Designing a minibinder against the bleomycin resistance protein

The target is a bacterial bleomycin resistance protein, which protects its host by sequestering the antibiotic.

Target sequence: MRCATPVLRIDGDEDARRFYVESMGFTIDWEWRHEPHFPVFMSVTRGAVTLFLSEHEGDCQPGGAVYMLVDDVDALYEEFTSKGLVAHMPPTTQAWRQRECVFLDPFGNRLTIATPQQG

The site is mostly beta sheet. Target residues T27 to W32 run along an exposed strand, beside a face that carries F41, T50 and F52. Surrounding loops contribute H34, F38, H56 and D59. The binder has 71 residues and meets this site mainly with its first strand and second helix.

Starting binder: GPDGPVSVITFYSPDGESAEAPLRDDDDSAAEAREAFRAFLEANGFPEIDRLVREFDAALEHMLGYMRALR

All structures and outcomes here are computed, and nothing has been measured in the lab. Each round makes several swaps in the current lead, initially the starting binder, and is compared with it. Swapped residues are always the binder's, and their contact partners are the target's.

We begin with S7K+R51G+Y66H. S7 hydrogen-bonds to target W32 and touches H34, R51 hydrogen-bonds to T50 and the G47 backbone, and Y66 lies against W32 and H56. The predicted effect on binding is strongly unfavorable. The variant finds no reliable pose, so its contacts cannot be read, though disturbing two neighbors of W32 at once may be costly.

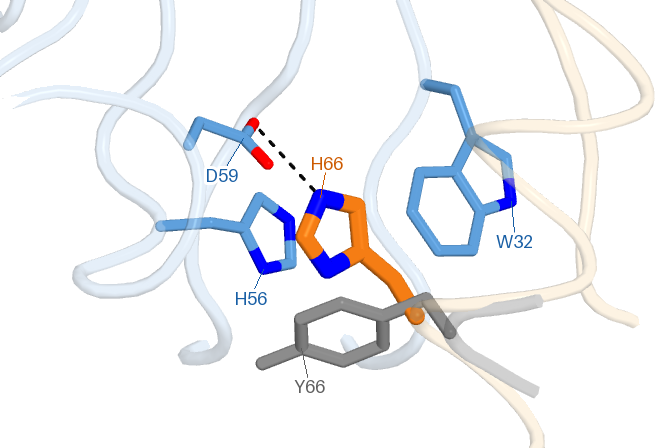
Y66H beside target W32, H56 and D59, with the old side chain gray, the new one orange and target residues blue. Dashes in these pictures mark polar contacts in a single prediction; a bond that most other predictions lack is treated as absent in the text.

Next is I9T+F11Q+F37L. I9 rests on target W32, F11 grazes D29 and W30, and F37, in the first helix, leans on W30. Predicted affinity falls sharply, again without a trustworthy pose. All three swaps remove hydrophobic bulk near the tryptophans, which could weaken the interface or the binder's own core.

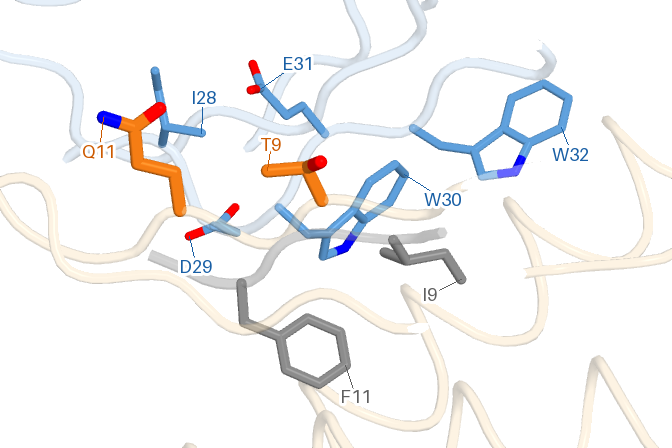
I9T and F11Q along target I28 to W32.

In I9E+F37Y+F56V, the outgoing I9 touches target W32, while F37 and F56 both meet W30. Binding is expected to get much weaker. No placement is convincing. Burying a carboxylate against an indole is a plausible cause, as is losing the ring at binder position 56.

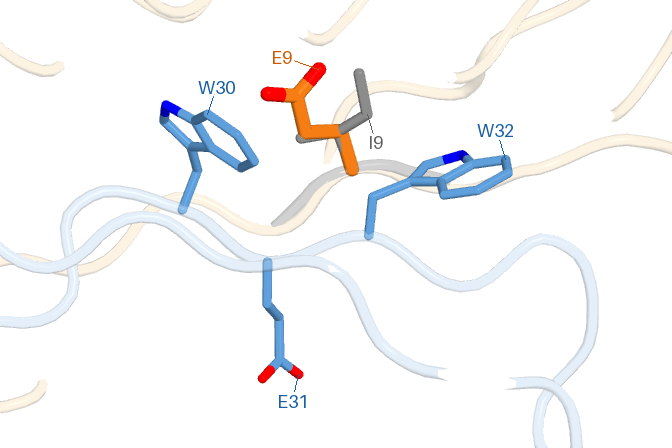
I9E near target W30, E31 and W32.

T10L+L52D+E55N replaces T10, whose backbone pairs with target E31, L52, at the fringe near D29, T45 and T50, and E55, which hydrogen-bonds to T50 and touches F52. The computed verdict is unfavorable. L10 keeps the pairing and adds packing on E31, D52 makes no lasting contact, and N55 trades T50 for a hydrogen bond to T5. An aspartate near target D29 may be unwelcome, but the contacts give no clear cause.

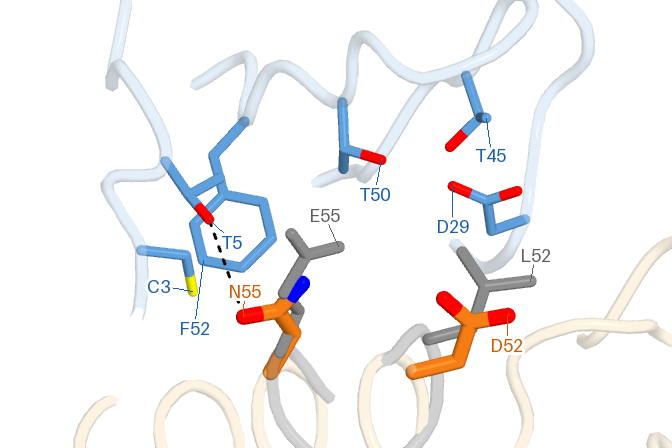
E55N and L52D among target T5, D29, T45, T50 and F52.

With E48Q+R51H+Y66L, we change a loop residue that brushes target A48, the arginine reaching G47, A48 and T50, and the tyrosine on W32 and H56. The variant shows a predicted loss of affinity. Q48 picks up the G47 backbone, H51 holds only T50, and binder E55 loses its hydrogen bond there. L66 keeps the tyrosine's partners, but probably covers them less well than a flat ring.

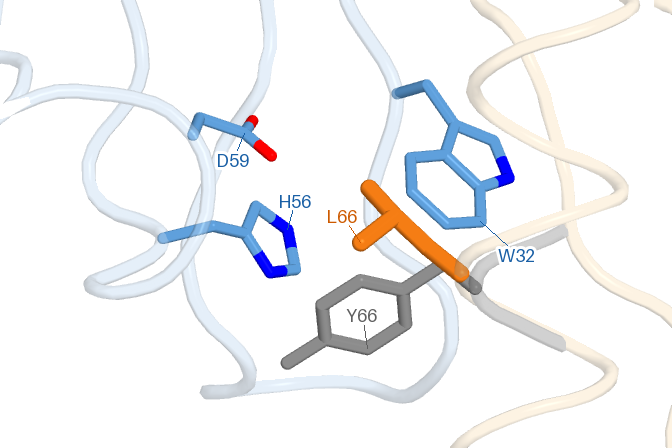
Y66L beside target W32, H56 and D59.

Then comes Y12H+A59G+L70Y. Y12 pairs with the backbone of target D29, touches I28 and hydrogen-bonds to E31. A59 sits against W30, F41 and F52, and L70 against H34 and F38. Binding is predicted to strengthen, and this becomes the current lead. H12 preserves the tyrosine's contacts, and Y70 adds a hydrogen bond to H56. G59 hardly reaches the aromatics, but binder A58 now meets F52 and binder P5 meets H34. Losing the methyl may let the helix settle closer, though the credit cannot be divided.

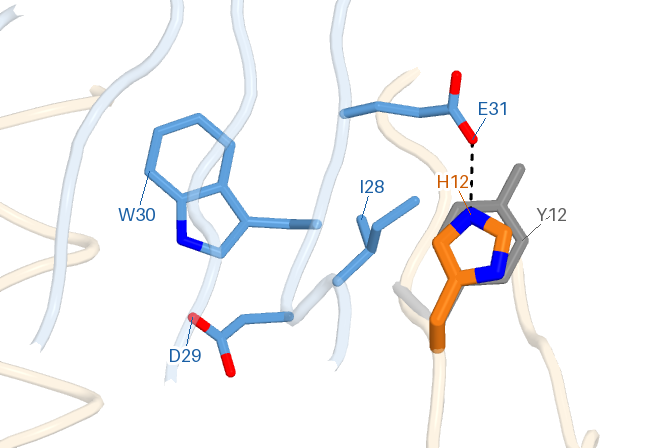
Y12H alongside target I28, D29, W30 and E31.

I9N+L23N+H62N puts asparagine in place of I9 on target W32, L23 at the edge of that ring, and H62, which touches F41 and hydrogen-bonds to D59. The prediction is strongly unfavorable, with no dependable pose. A polar amide at position 9 probably makes a poor cover for the tryptophan.

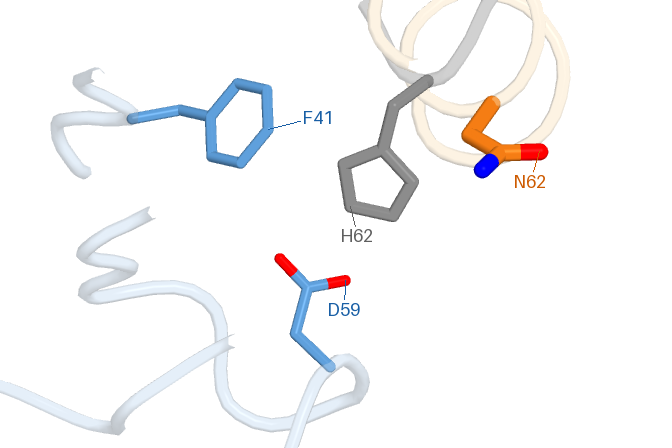
H62N, laid onto the earlier design's pose, near target F41 and D59.

In F37Y+R51Q+E55R, F37 starts against target D29 and W30, R51 against G47, A48 and T50, and E55 against T5, T50 and F52. Predicted affinity is about level, so the current lead stays. Y37 keeps W30, Q51 lets go of the target, and R55 hydrogen-bonds to T50. The contacts of R51 therefore look dispensable, at least when position 55 can engage T50.

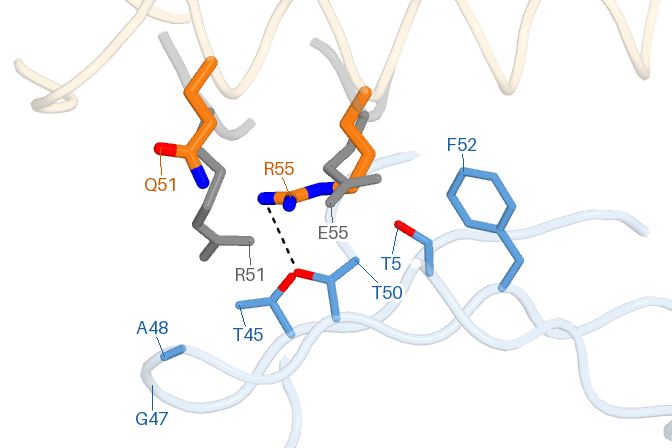
E55R and R51Q around target T5, G47, A48, T50 and F52.

H12Y+M63L restores the original tyrosine beside target I28, D29 and E31, and replaces a methionine spanning W30, W32 and F41. The modelled effect is much weaker binding. Y12 makes the same contacts as histidine, whereas L63 no longer reaches W30, and the contacts of binder P5 and A58 disappear. I suspect branched leucine cannot thread between the rings as methionine does, although the reversion may contribute.

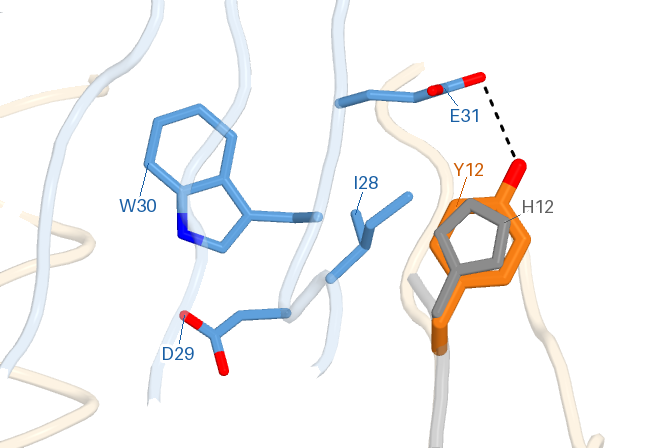
H12Y alongside target I28, D29, W30 and E31.

L52Y+G59W enlarges two residues that only skim the target, L52 near T45 and T50, and G59 over W30, F41 and F52. The computed call is strongly unfavorable. Y52 reaches D29 and T45, and W59 touches those aromatics and W32, but binder A58 loses F52 and binder E55 loses T5. The indole probably props the helix away from the sheet, so new contacts need not mean a better fit.

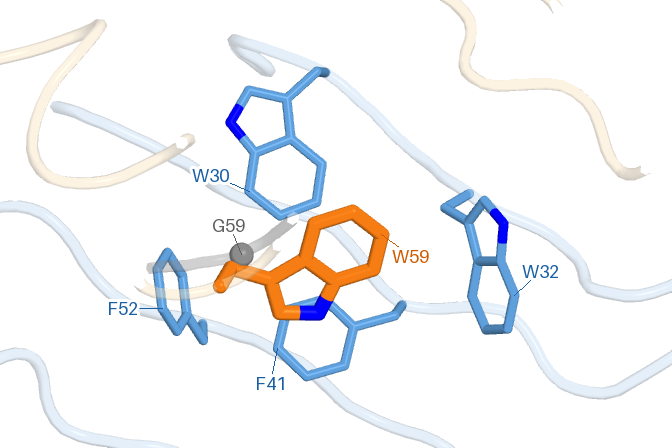
G59W among target W30, W32, F41 and F52.

S7T+H62M changes the serine that hydrogen-bonds to target W32 and the histidine on F41 and D59. Predicted affinity rises, and both swaps join the current lead. T7 keeps the hydrogen bond and the packing on W32 and H34, and its beta branch suits a strand. M62 gives up D59 to lie against target V7, F41 and F52, a greasy patch that plausibly prefers a flexible nonpolar chain.

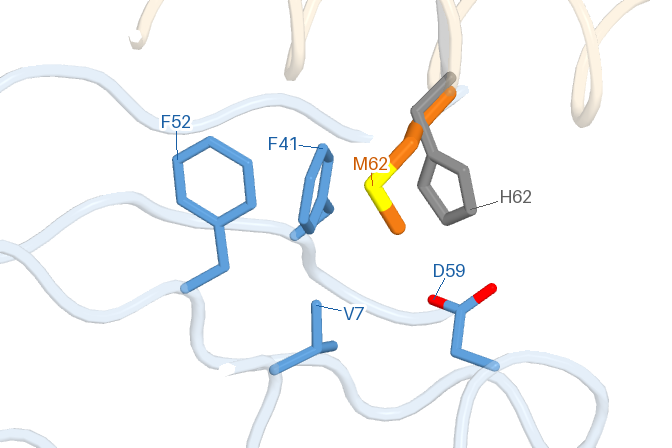
H62M with target V7, F41, F52 and D59.

T7V+R51M+Y66D removes the hydroxyl bonded to target W32, the arginine at G47 and T50, and a tyrosine that now touches W32, F41, H56 and D59, hydrogen-bonding to the last. Binding is expected to weaken greatly. V7 retains packing without the hydrogen bond, M51 loses touch, and D66 brings a negative charge close to target D59. Repulsion there and the lost ring seem the likeliest causes.

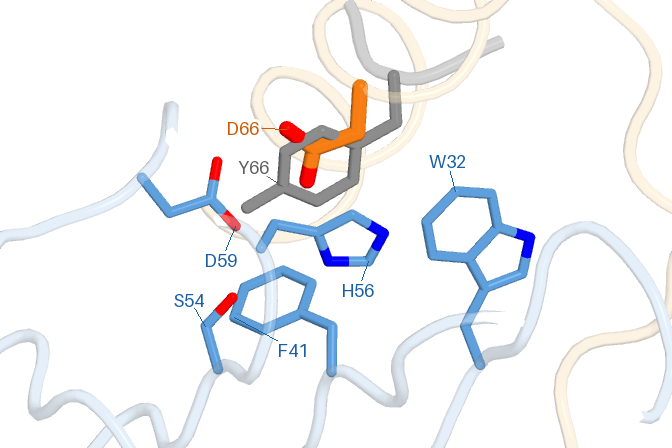
Y66D amid target W32, F41, S54, H56 and D59.

L23K+Y66H alters the leucine on the margin of target W32 and the same well-connected tyrosine. The predicted outcome is strongly unfavorable. K23 makes no stable contact, and H66 keeps the D59 hydrogen bond but loses F41. Binder T7 also loses its W32 hydrogen bond and its contact with H34, while binder V8 gains backbone pairing with R33. The smaller ring may underfill its space, or the lysine may unsettle the binder's sheet.

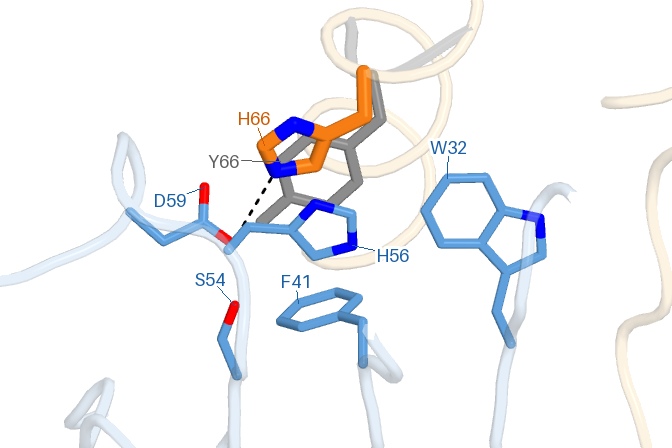
Y66H amid target W32, F41, S54, H56 and D59.

In V8T+T10I+F37Y, V8 lightly touches target E31 to R33, T10 pairs with the E31 backbone, and F37 rests on W30. The result is a predicted affinity gain, and all three swaps are carried forward. T8 and Y37 behave like their predecessors, while I10 adds side-chain packing on E31. Leucine made that contact too in a variant that fared worse, so any advantage may lie in isoleucine's preference for strands, or in the companion swaps.

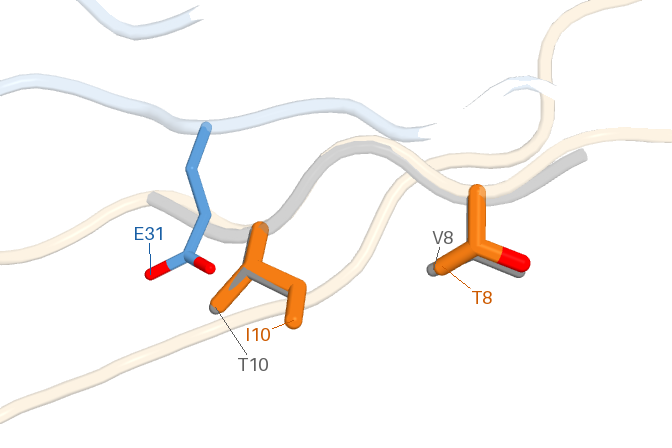
T10I and V8T beside target E31.

I9W+M67R replaces the isoleucine on target W32 and the methionine lying between W32 and H34. Modelled binding gets much weaker, and no credible pose emerges. Excess bulk at position 9 or a charge at position 67 could each spoil the packing around W32.

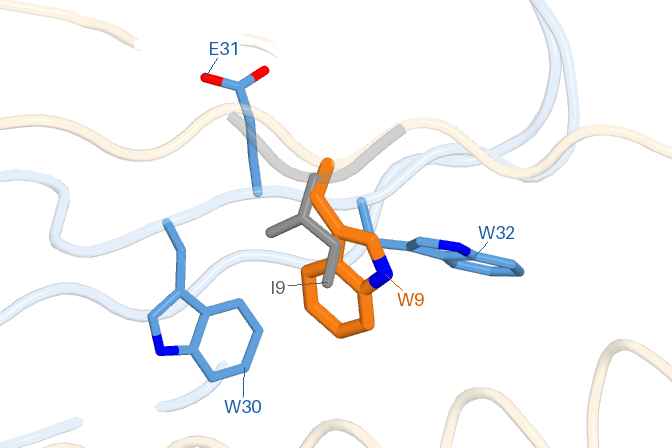
I9W near target W30, E31 and W32.

I9F+Y66L+Y70M changes I9 on target W32, Y66, now hydrogen-bonded to S54 as well as D59, and Y70, which touches H34 and F38 and hydrogen-bonds to H56. The computed effect is strongly unfavorable. F9 reaches both tryptophans, but binder M63 loses W30. L66 drops F41 and its hydrogen bonds, and M70 keeps only H34. Likely the phenyl ring crowds the methionine while the end of the helix loses its grip.

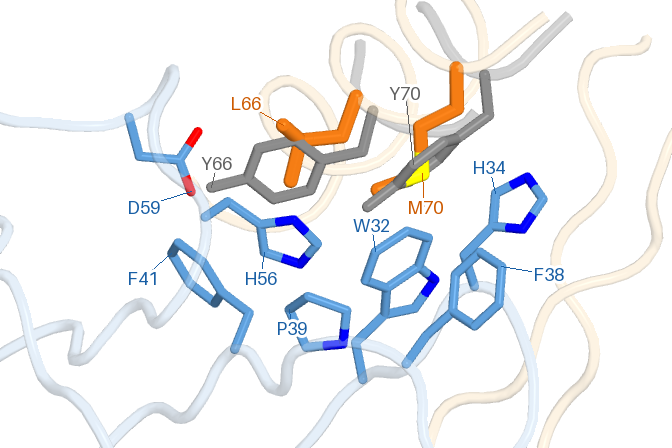
Y66L and Y70M with target W32, H34, F38, F41, H56 and D59.

T7E+E48H+M62E swaps the threonine on target W32 and H34, a loop glutamate now free of the target, and the methionine on V7, F41 and F52. Predicted affinity drops steeply. E7 abandons W32, H48 stays unengaged, and binder M67 loses H34. E62 retains only F41 and sits near target D59, so lost packing and charge repulsion probably compound each other.

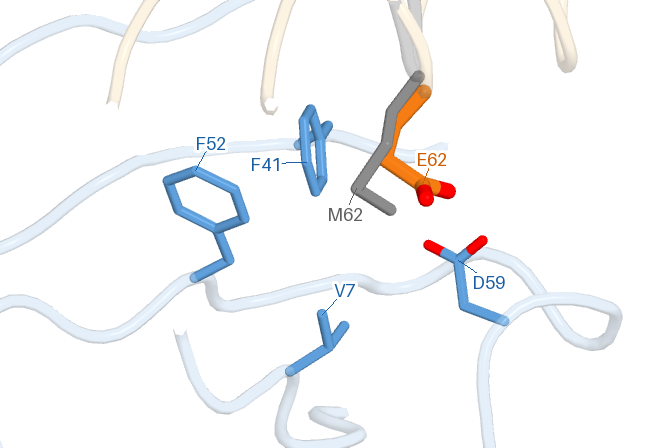
M62E with target V7, F41, F52 and D59.

D15E+E48V+M62R changes two loop residues without steady partners, along with that methionine on target V7, F41 and F52. Binding is expected to get weaker. The loop positions remain out of contact, and R62 forms a salt bridge with D59 while leaving V7 and F52. The ion pair apparently does not repay the lost nonpolar packing.

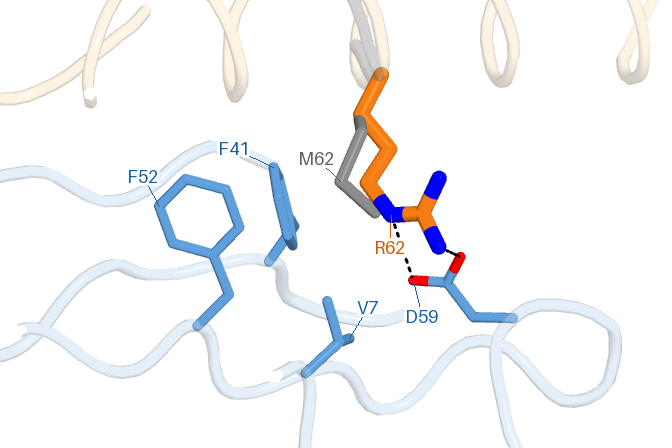
M62R with target V7, F41, F52 and D59.

Y37F+L52P+Y66W involves Y37 on target W30, L52 glancing off T45, and Y66 among W32, F41, S54, H56 and D59. The predicted effect is neutral, and the current lead stands. F37 keeps W30, and P52 makes no persistent contact. W66 loses F41 and S54, but adds G58 and keeps W32, H56 and the D59 hydrogen bond. A large aromatic with a donor seems able to stand in for tyrosine.

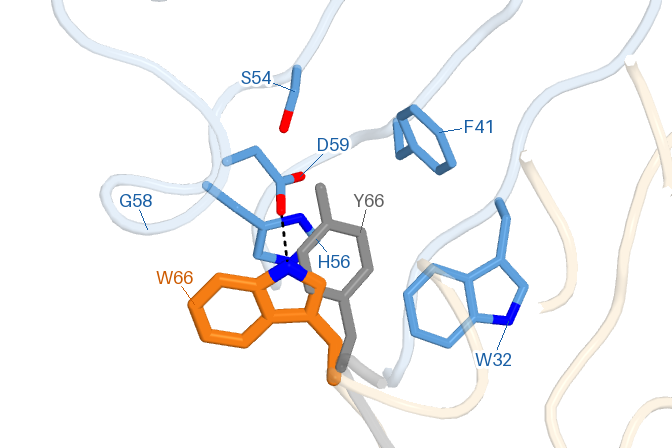
Y66W amid target W32, F41, S54, H56, G58 and D59.

The best design overall is the starting binder with S7T+V8T+T10I+Y12H+F37Y+A59G+H62M+L70Y. It is predicted to bind far better than the start, with a confidently modelled interface.

Final binder: GPDGPVTTIIFHSPDGESAEAPLRDDDDSAAEAREAYRAFLEANGFPEIDRLVREFDAGLEMMLGYMRAYR

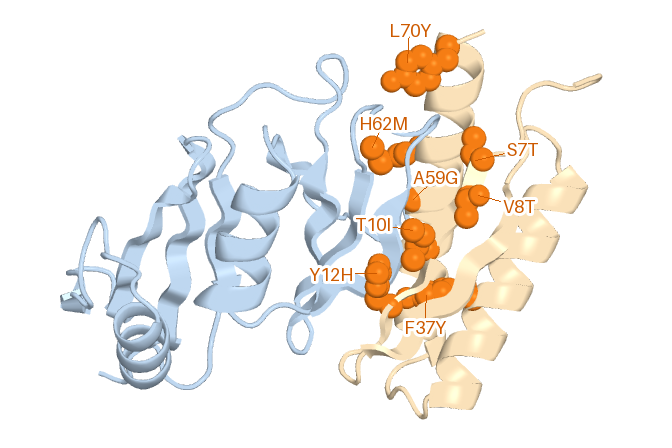
The final complex, with the target pale blue, the binder pale orange and side chains that differ from the start as orange spheres.

Since no swap was tested alone, the preferences of single positions are inferences. The predictions favor a binder strand that pairs with target D29 and E31 through positions 12 and 10, best realized here with histidine and isoleucine. At target W32 they favor a small hydroxyl side chain at binder position 7 and isoleucine at 9, where every replacement, polar or bulky, came with a large predicted loss.

Over the target's aromatic face, they favor rings at binder positions 37 and 56, minimal bulk at 59, and methionines at 62, 63 and 67. Toward target H34, F38, H56 and D59, they favor tyrosine or tryptophan at binder position 66 and tyrosine at 70. Positions 51, 52 and 55 appear more forgiving. The predictions argue against acids near target D59, a large residue at binder position 59, and trading snug nonpolar packing for a salt bridge.